Mutating a nanobody against AlkB homolog 7

The target is AlkB homolog 7: MGWEWLLRARGSSGGRVSWGWGQGAIHGFRETEIAQWSEESREILQRVRDEAFPPGMSQLSLVHVLDLDKSGYIKPHIDSVKFCGCTIAGLSLLSSSVMRLVSEQNPEDWMDLLLPRRSLYILRGPARYEFTHEILKDEESFFDGQKIPRERRISVICRNLPILPAPT

The starting nanobody, numbered sequentially along its chain, is: QVQLQESGGGLVQAGGSLRLSCAASGSISSLKYVGWYRQAPGKEREQVAGIFLDGNTAYADSVKGRFTISRDNDTVYLQMNSLKPEDTAVYYCAAVESLFSSPTDEFDYWGQGTQVTVSS

The two are predicted to dock like this:
């Protein structure tokens, strides 16, 4: 499965993928949010959604696409609770990377996940709400003592609706 | 730059109806989420309803079954039926251009607010 099929998707904004740069938690990247996908992309995304979301769960059709260059990384963060529900499902493409999860309450409580090329990860429960997650920069990118070189990474992230509107 | 303008507020008796509108100075289709918030005097601002670009909606429990959020190309609406005195508040619309880029839950744009007063 080549990543180019993802880039043929068209957004609702008129048929071009619009990319943003230089956001707070994410460095060395482009990103976009796409609702309209080619038929081939929709089939792959549907397999992701079937794995991650129980039947009947209301899902966002907007899909987050991140294109992280080899110098890029993602700082520790927790995804929006206002716009995103209890389940985050990410398809990690092109290269291997290391995701680190760290408990906000007990920073000594942490773990690293190897994300091979074409892997699916799903964040729920404490991993979704109580642990920050990050993509390690190249200098820190090791798993079980082995170097996992950072290369270009594309991630495709599906989310469900928040269960209740978040209070502010 | 987008500016949001609310309209349709006013005074209504309990059990009555009002329809609020949120118009954008730019294209509302560029906005991935539009929400209605309200704030009564001395209370914290609370989310009432929201609509995503794909048409999915969310409602606070206190308004489910009474309020309906909808949109057309230019405007987001809040139809408020069976109004109660506790619905009295200033109602604001708020919007974001991107759902996933911000590490915070901040909105890019807020309207000025429209007063809704429900008399008993």

Every structure and binding outcome here is computed, and none has been measured.

True or false: S to G at position 101, where the binder's serine hydrogen-bonds to target E31, changes binding very little? True, as predicted. Glycine only grazes target Q23, E31 and E33, so the hydrogen bond seems dispensable. The starting nanobody remains the template, the best design so far, on which each mutant is built.

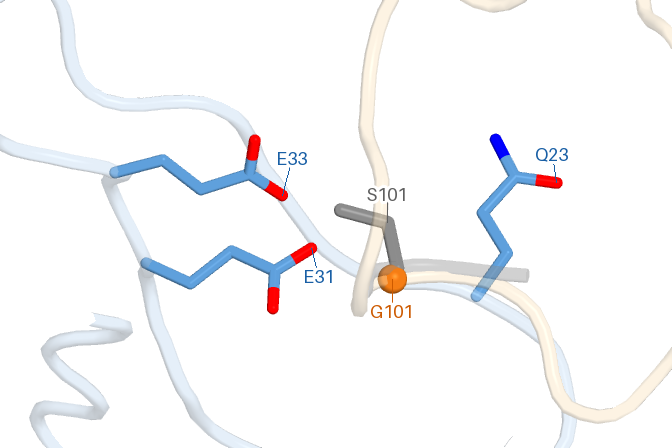
S to G at position 101, with the old side chain gray, the new one orange and target Q23, E31 and E33 blue. Here and below, any dashes link polar atoms that lie close in one sampled model; only those that persist from model to model count as bonds in the text.

Should you prioritize Y to K at position 33, where tyrosine rests against target F83? No, predicted binding falls. The mutant cannot be placed reliably on the target, perhaps because charged lysine is a poor substitute for an aromatic ring beside phenylalanine.

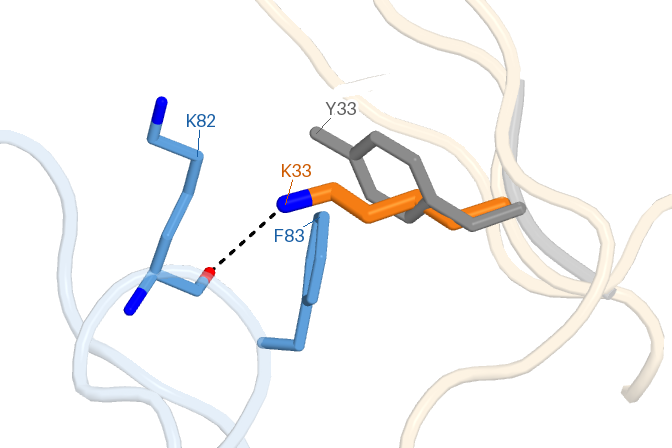
Y to K at position 33, with target K82 and F83.

What does N to D at position 56 do, given that asparagine hydrogen-bonds to the target's Q59 backbone and touches its L161? It tightens the predicted interaction, and this mutant becomes the template. Aspartate keeps the L161 contact and bonds to both backbone and side chain of target S61. Its carboxylate plausibly suits those donors, although contacts also rearrange elsewhere, with binder D54 losing its own bond to that backbone.

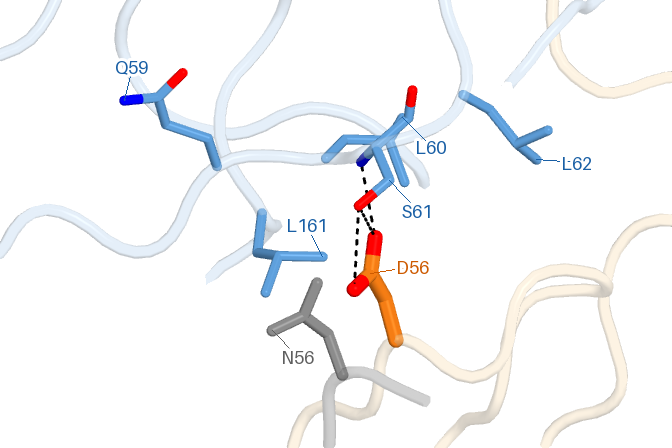
N to D at position 56, with target Q59, S61 and L161.

True or false: P to F at position 103, where proline just brushes target G24 and A25, makes little difference? True, predicted binding holds, and the template stays. Phenylalanine reaches target H77, but an extra contact need not bring a net gain.

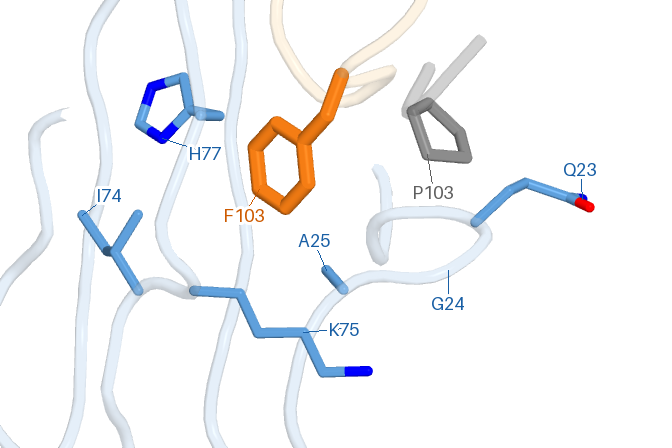
P to F at position 103, with target G24, A25 and H77.

Is K to Y at position 32 worth prioritizing, when the template's lysine forms a salt bridge with target E33? No, predicted binding falls sharply. No dependable binding arrangement emerges, and the likely costs are the lost charge pairing and the ring's bulk.

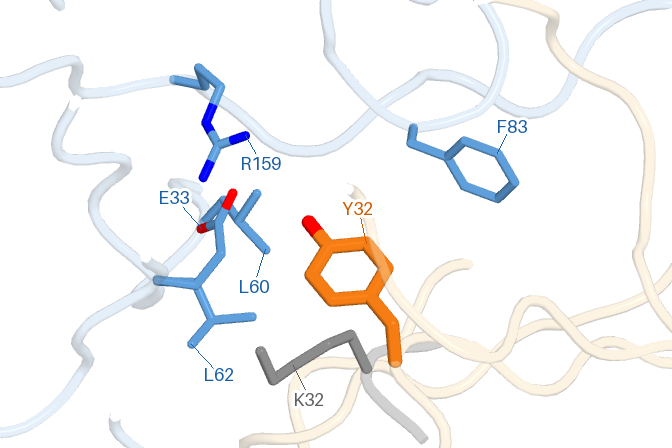
K to Y at position 32, with target E33 and L62.

What happens with K to H at position 32 plus V to Y at position 96, replacing the partners of target E33 and F83 respectively? The modelled interaction loosens greatly, leaving the binder's placement uncertain. Mostly neutral histidine may forfeit the salt bridge and tyrosine may crowd F83, but this mutant cannot separate the two.

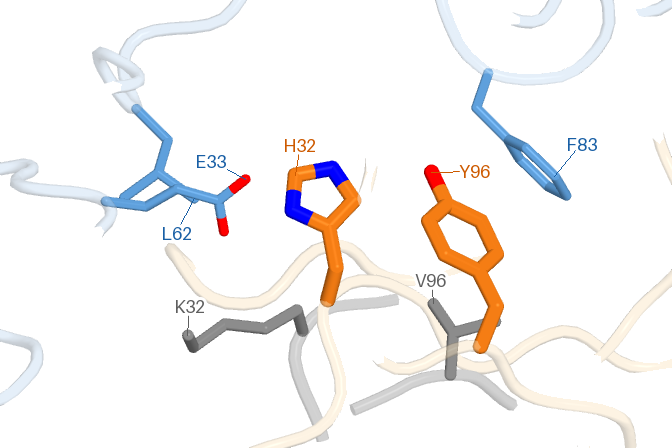
K to H at position 32 and V to Y at position 96, with target E33 and F83.

True or false: D to L at position 105, where aspartate hydrogen-bonds to target S80 and lies against S80 and K82, hardly matters? False, predicted binding deteriorates. Leucine still touches S80, and its backbone bonds to K82, but the S80 hydrogen bond is gone. This polar patch probably prefers a polar partner.

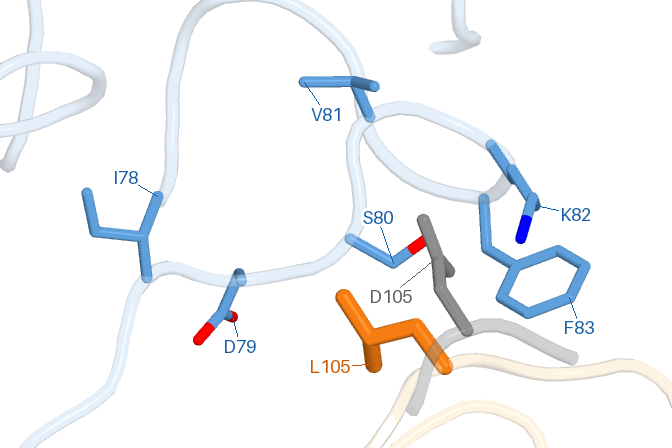
D to L at position 105, with target S80 and K82.

Should you prioritize Y to G at position 59 with F to L at position 107, where tyrosine skims target L164 and phenylalanine covers target K82 and F83? No, expected binding falls. Glycine makes no lasting contact, and leucine retains only F83. Reduced packing or a floppier backbone could be responsible, and neither mutation is tested alone.

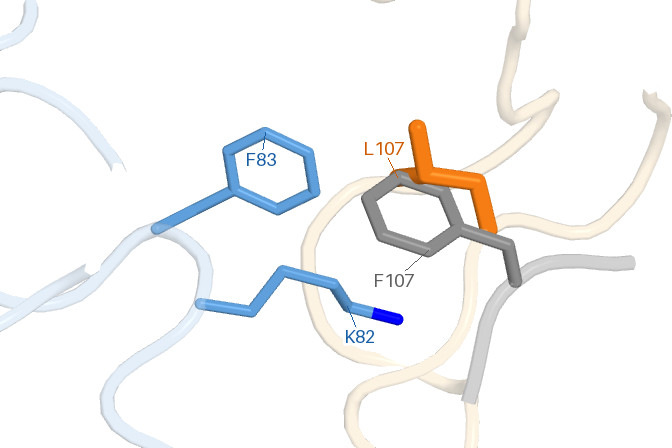
F to L at position 107, with target K82 and F83.

What does L to Y at position 99 do, where leucine sits against target F83? It loosens the predicted interaction severely. With no trustworthy model of the complex, one can only infer that the larger, more polar ring fits poorly here.

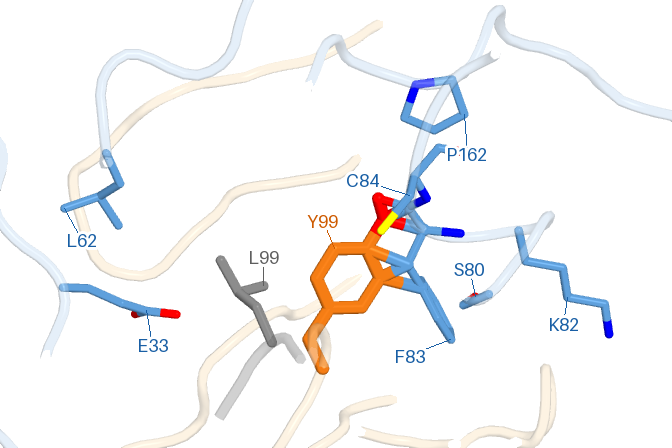
L to Y at position 99, with target E33, L62 and F83.

True or false: V to I at position 96, another contact with target F83, leaves binding much the same? False, computed binding deteriorates. Isoleucine still meets F83, but other contacts shift, and binder F107 loses target K82. Even one added carbon may disturb this cluster.

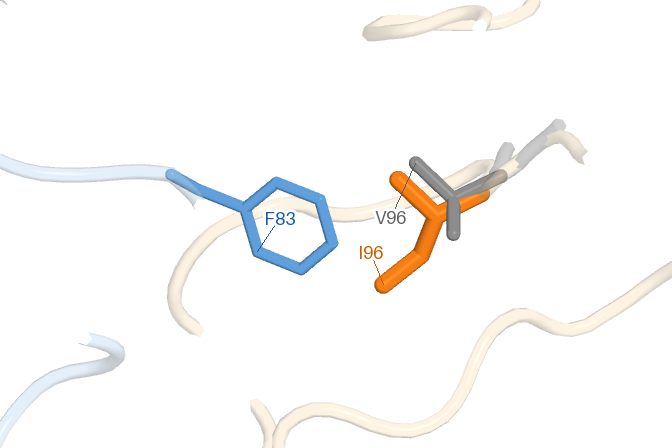
V to I at position 96, with target F83.

Does V to F at position 96, replacing that same valine beside target F83, deserve priority? No, predicted binding drops steeply, and the mutant has no convincing placement. Together with the isoleucine result, this suggests too little room for a larger side chain.

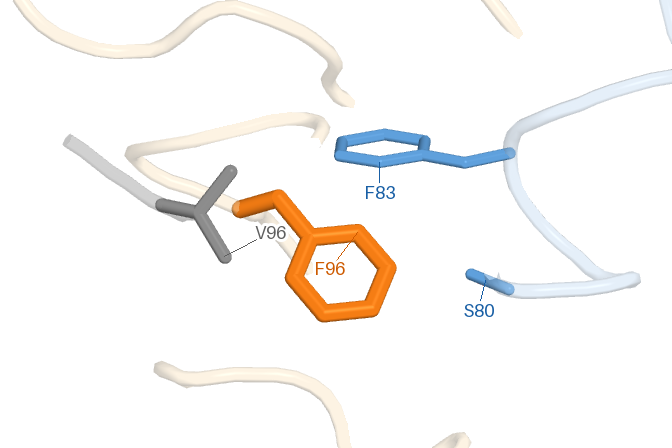
V to F at position 96, with target S80 and F83.

How does A to V at position 58, where alanine touches target L164, affect the interaction? It is predicted to tighten, making this mutant the template. Valine reaches target L161 and P162 as well as L164, so its extra methyl groups probably fill space along this hydrophobic stretch.

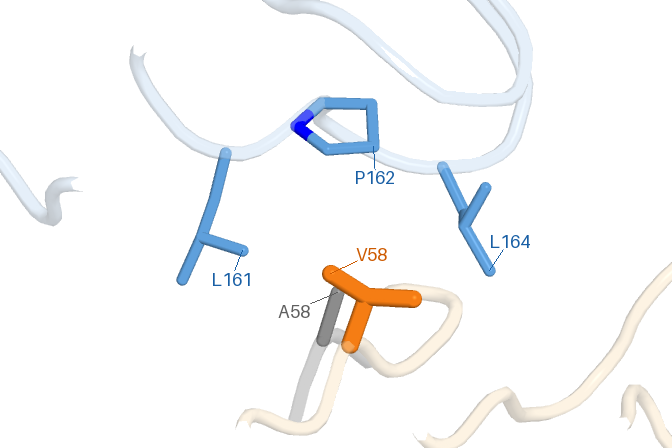
A to V at position 58, with target L161, P162 and L164.

True or false: S to R at position 98, where serine now hydrogen-bonds to target E31, has little effect? False, predicted binding improves, and arginine joins the template. It scarcely reaches E31, while binder F100 gains contact with target L60 and binder D54 loses packing against target S61. These contacts do not clearly explain the gain.

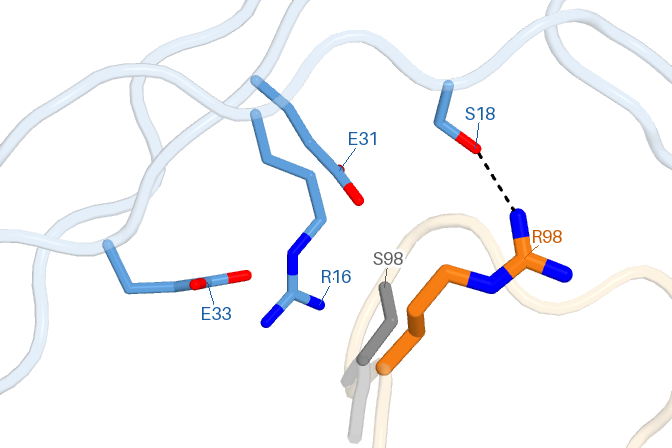
S to R at position 98, with target E31 and E33.

Should you prioritize V to W at position 58 with E to W at position 97, where valine meets target L161, P162 and L164 and glutamate has no regular target partner? No, predicted binding falls a long way. Binder W58 keeps only L164, W97 finds no stable contact, and the nanobody shifts, breaking its K32 salt bridge to target E33. Excess bulk at either position could be the cause.

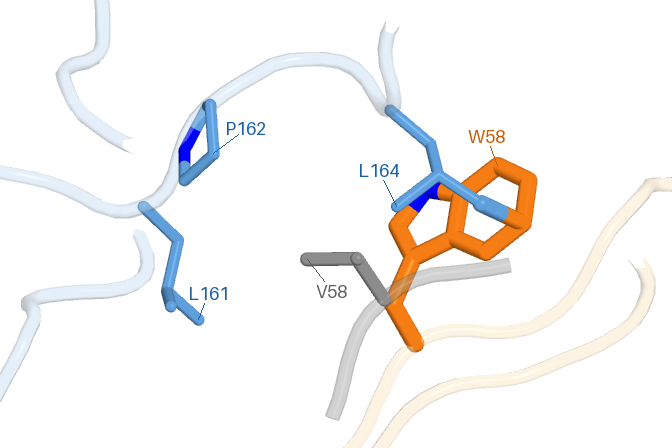
V to W at position 58, with target L161, P162 and L164.

What does R to Q at position 98 do, where arginine only grazes target E31? Nothing notable: the predicted interaction holds, and the template keeps arginine. Glutamine has no persistent target contact, which suggests that the earlier gain does not depend on positive charge.

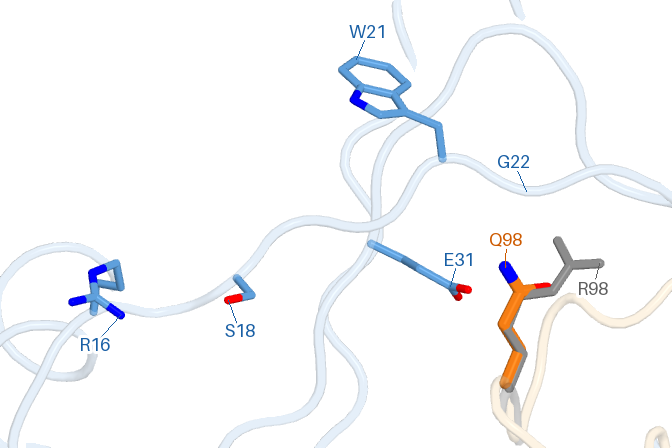
R to Q at position 98, with target R16, S18 and E31.

True or false: binding changes little with D to A at position 54 plus V to P at position 96, where aspartate bonds to target S61 and touches target L62, and valine meets target F83? False, predicted binding improves, and both mutations enter the template. Alanine keeps L62, proline keeps F83, and binder D56 settles against S61. Removing a negative charge near D56 or stiffening the loop with proline might help, but neither can be credited separately.

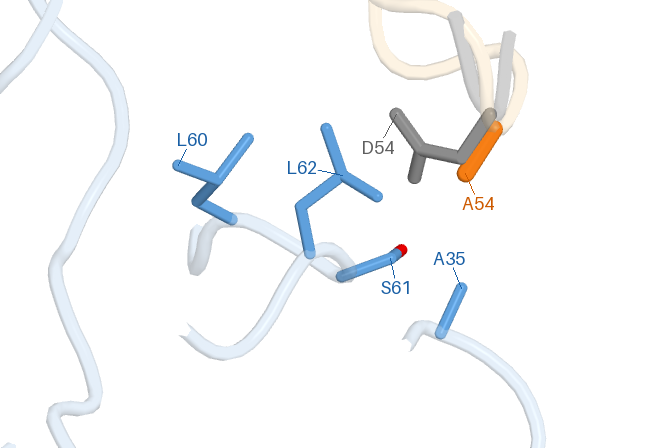
D to A at position 54, with target S61 and L62.

This mutant is the best overall and is predicted to bind far better than the start. It carries D to A at position 54, N to D at 56, A to V at 58, V to P at 96 and S to R at 98.

Its sequence is: QVQLQESGGGLVQAGGSLRLSCAASGSISSLKYVGWYRQAPGKEREQVAGIFLAGDTVYADSVKGRFTISRDNDTVYLQMNSLKPEDTAVYYCAAPERLFSSPTDEFDYWGQGTQVTVSS

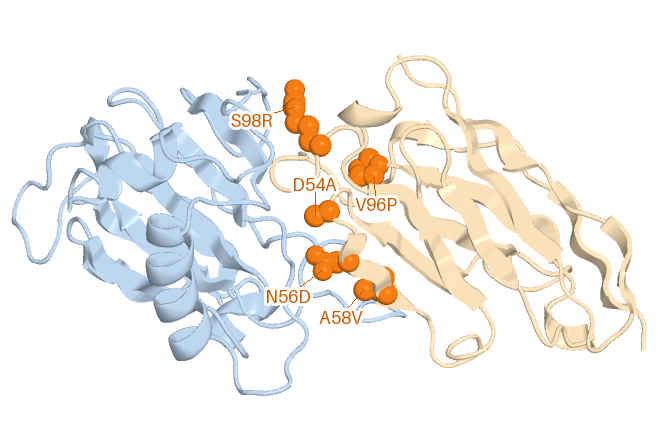
The final complex, with the target pale blue, the binder pale orange and side chains that differ from the start as orange spheres.

The predictions favor a snug hydrophobic cluster around target F83, formed by binder Y33, L99, F107 and a compact residue at 96, valine or proline. Binder F52 and a modest nonpolar side chain at 58 cover the target's L161, P162 and L164 between them, while binder F100 lies against target E33, L60, H64 and R159. Among polar contacts, they favor lysine at 32 for target E33, aspartate at 56 for target S61, and aspartate at 105 beside target S80 and K82. Arginine and glutamine serve about equally at binder position 98, and positions 101 and 103 tolerate the mutations tried. The predictions argue against enlarging binder residues 96 or 99, putting lysine at 33, giving up the charge at 32 or 105, trimming 59 and 107 together, or placing tryptophans at both 58 and 97.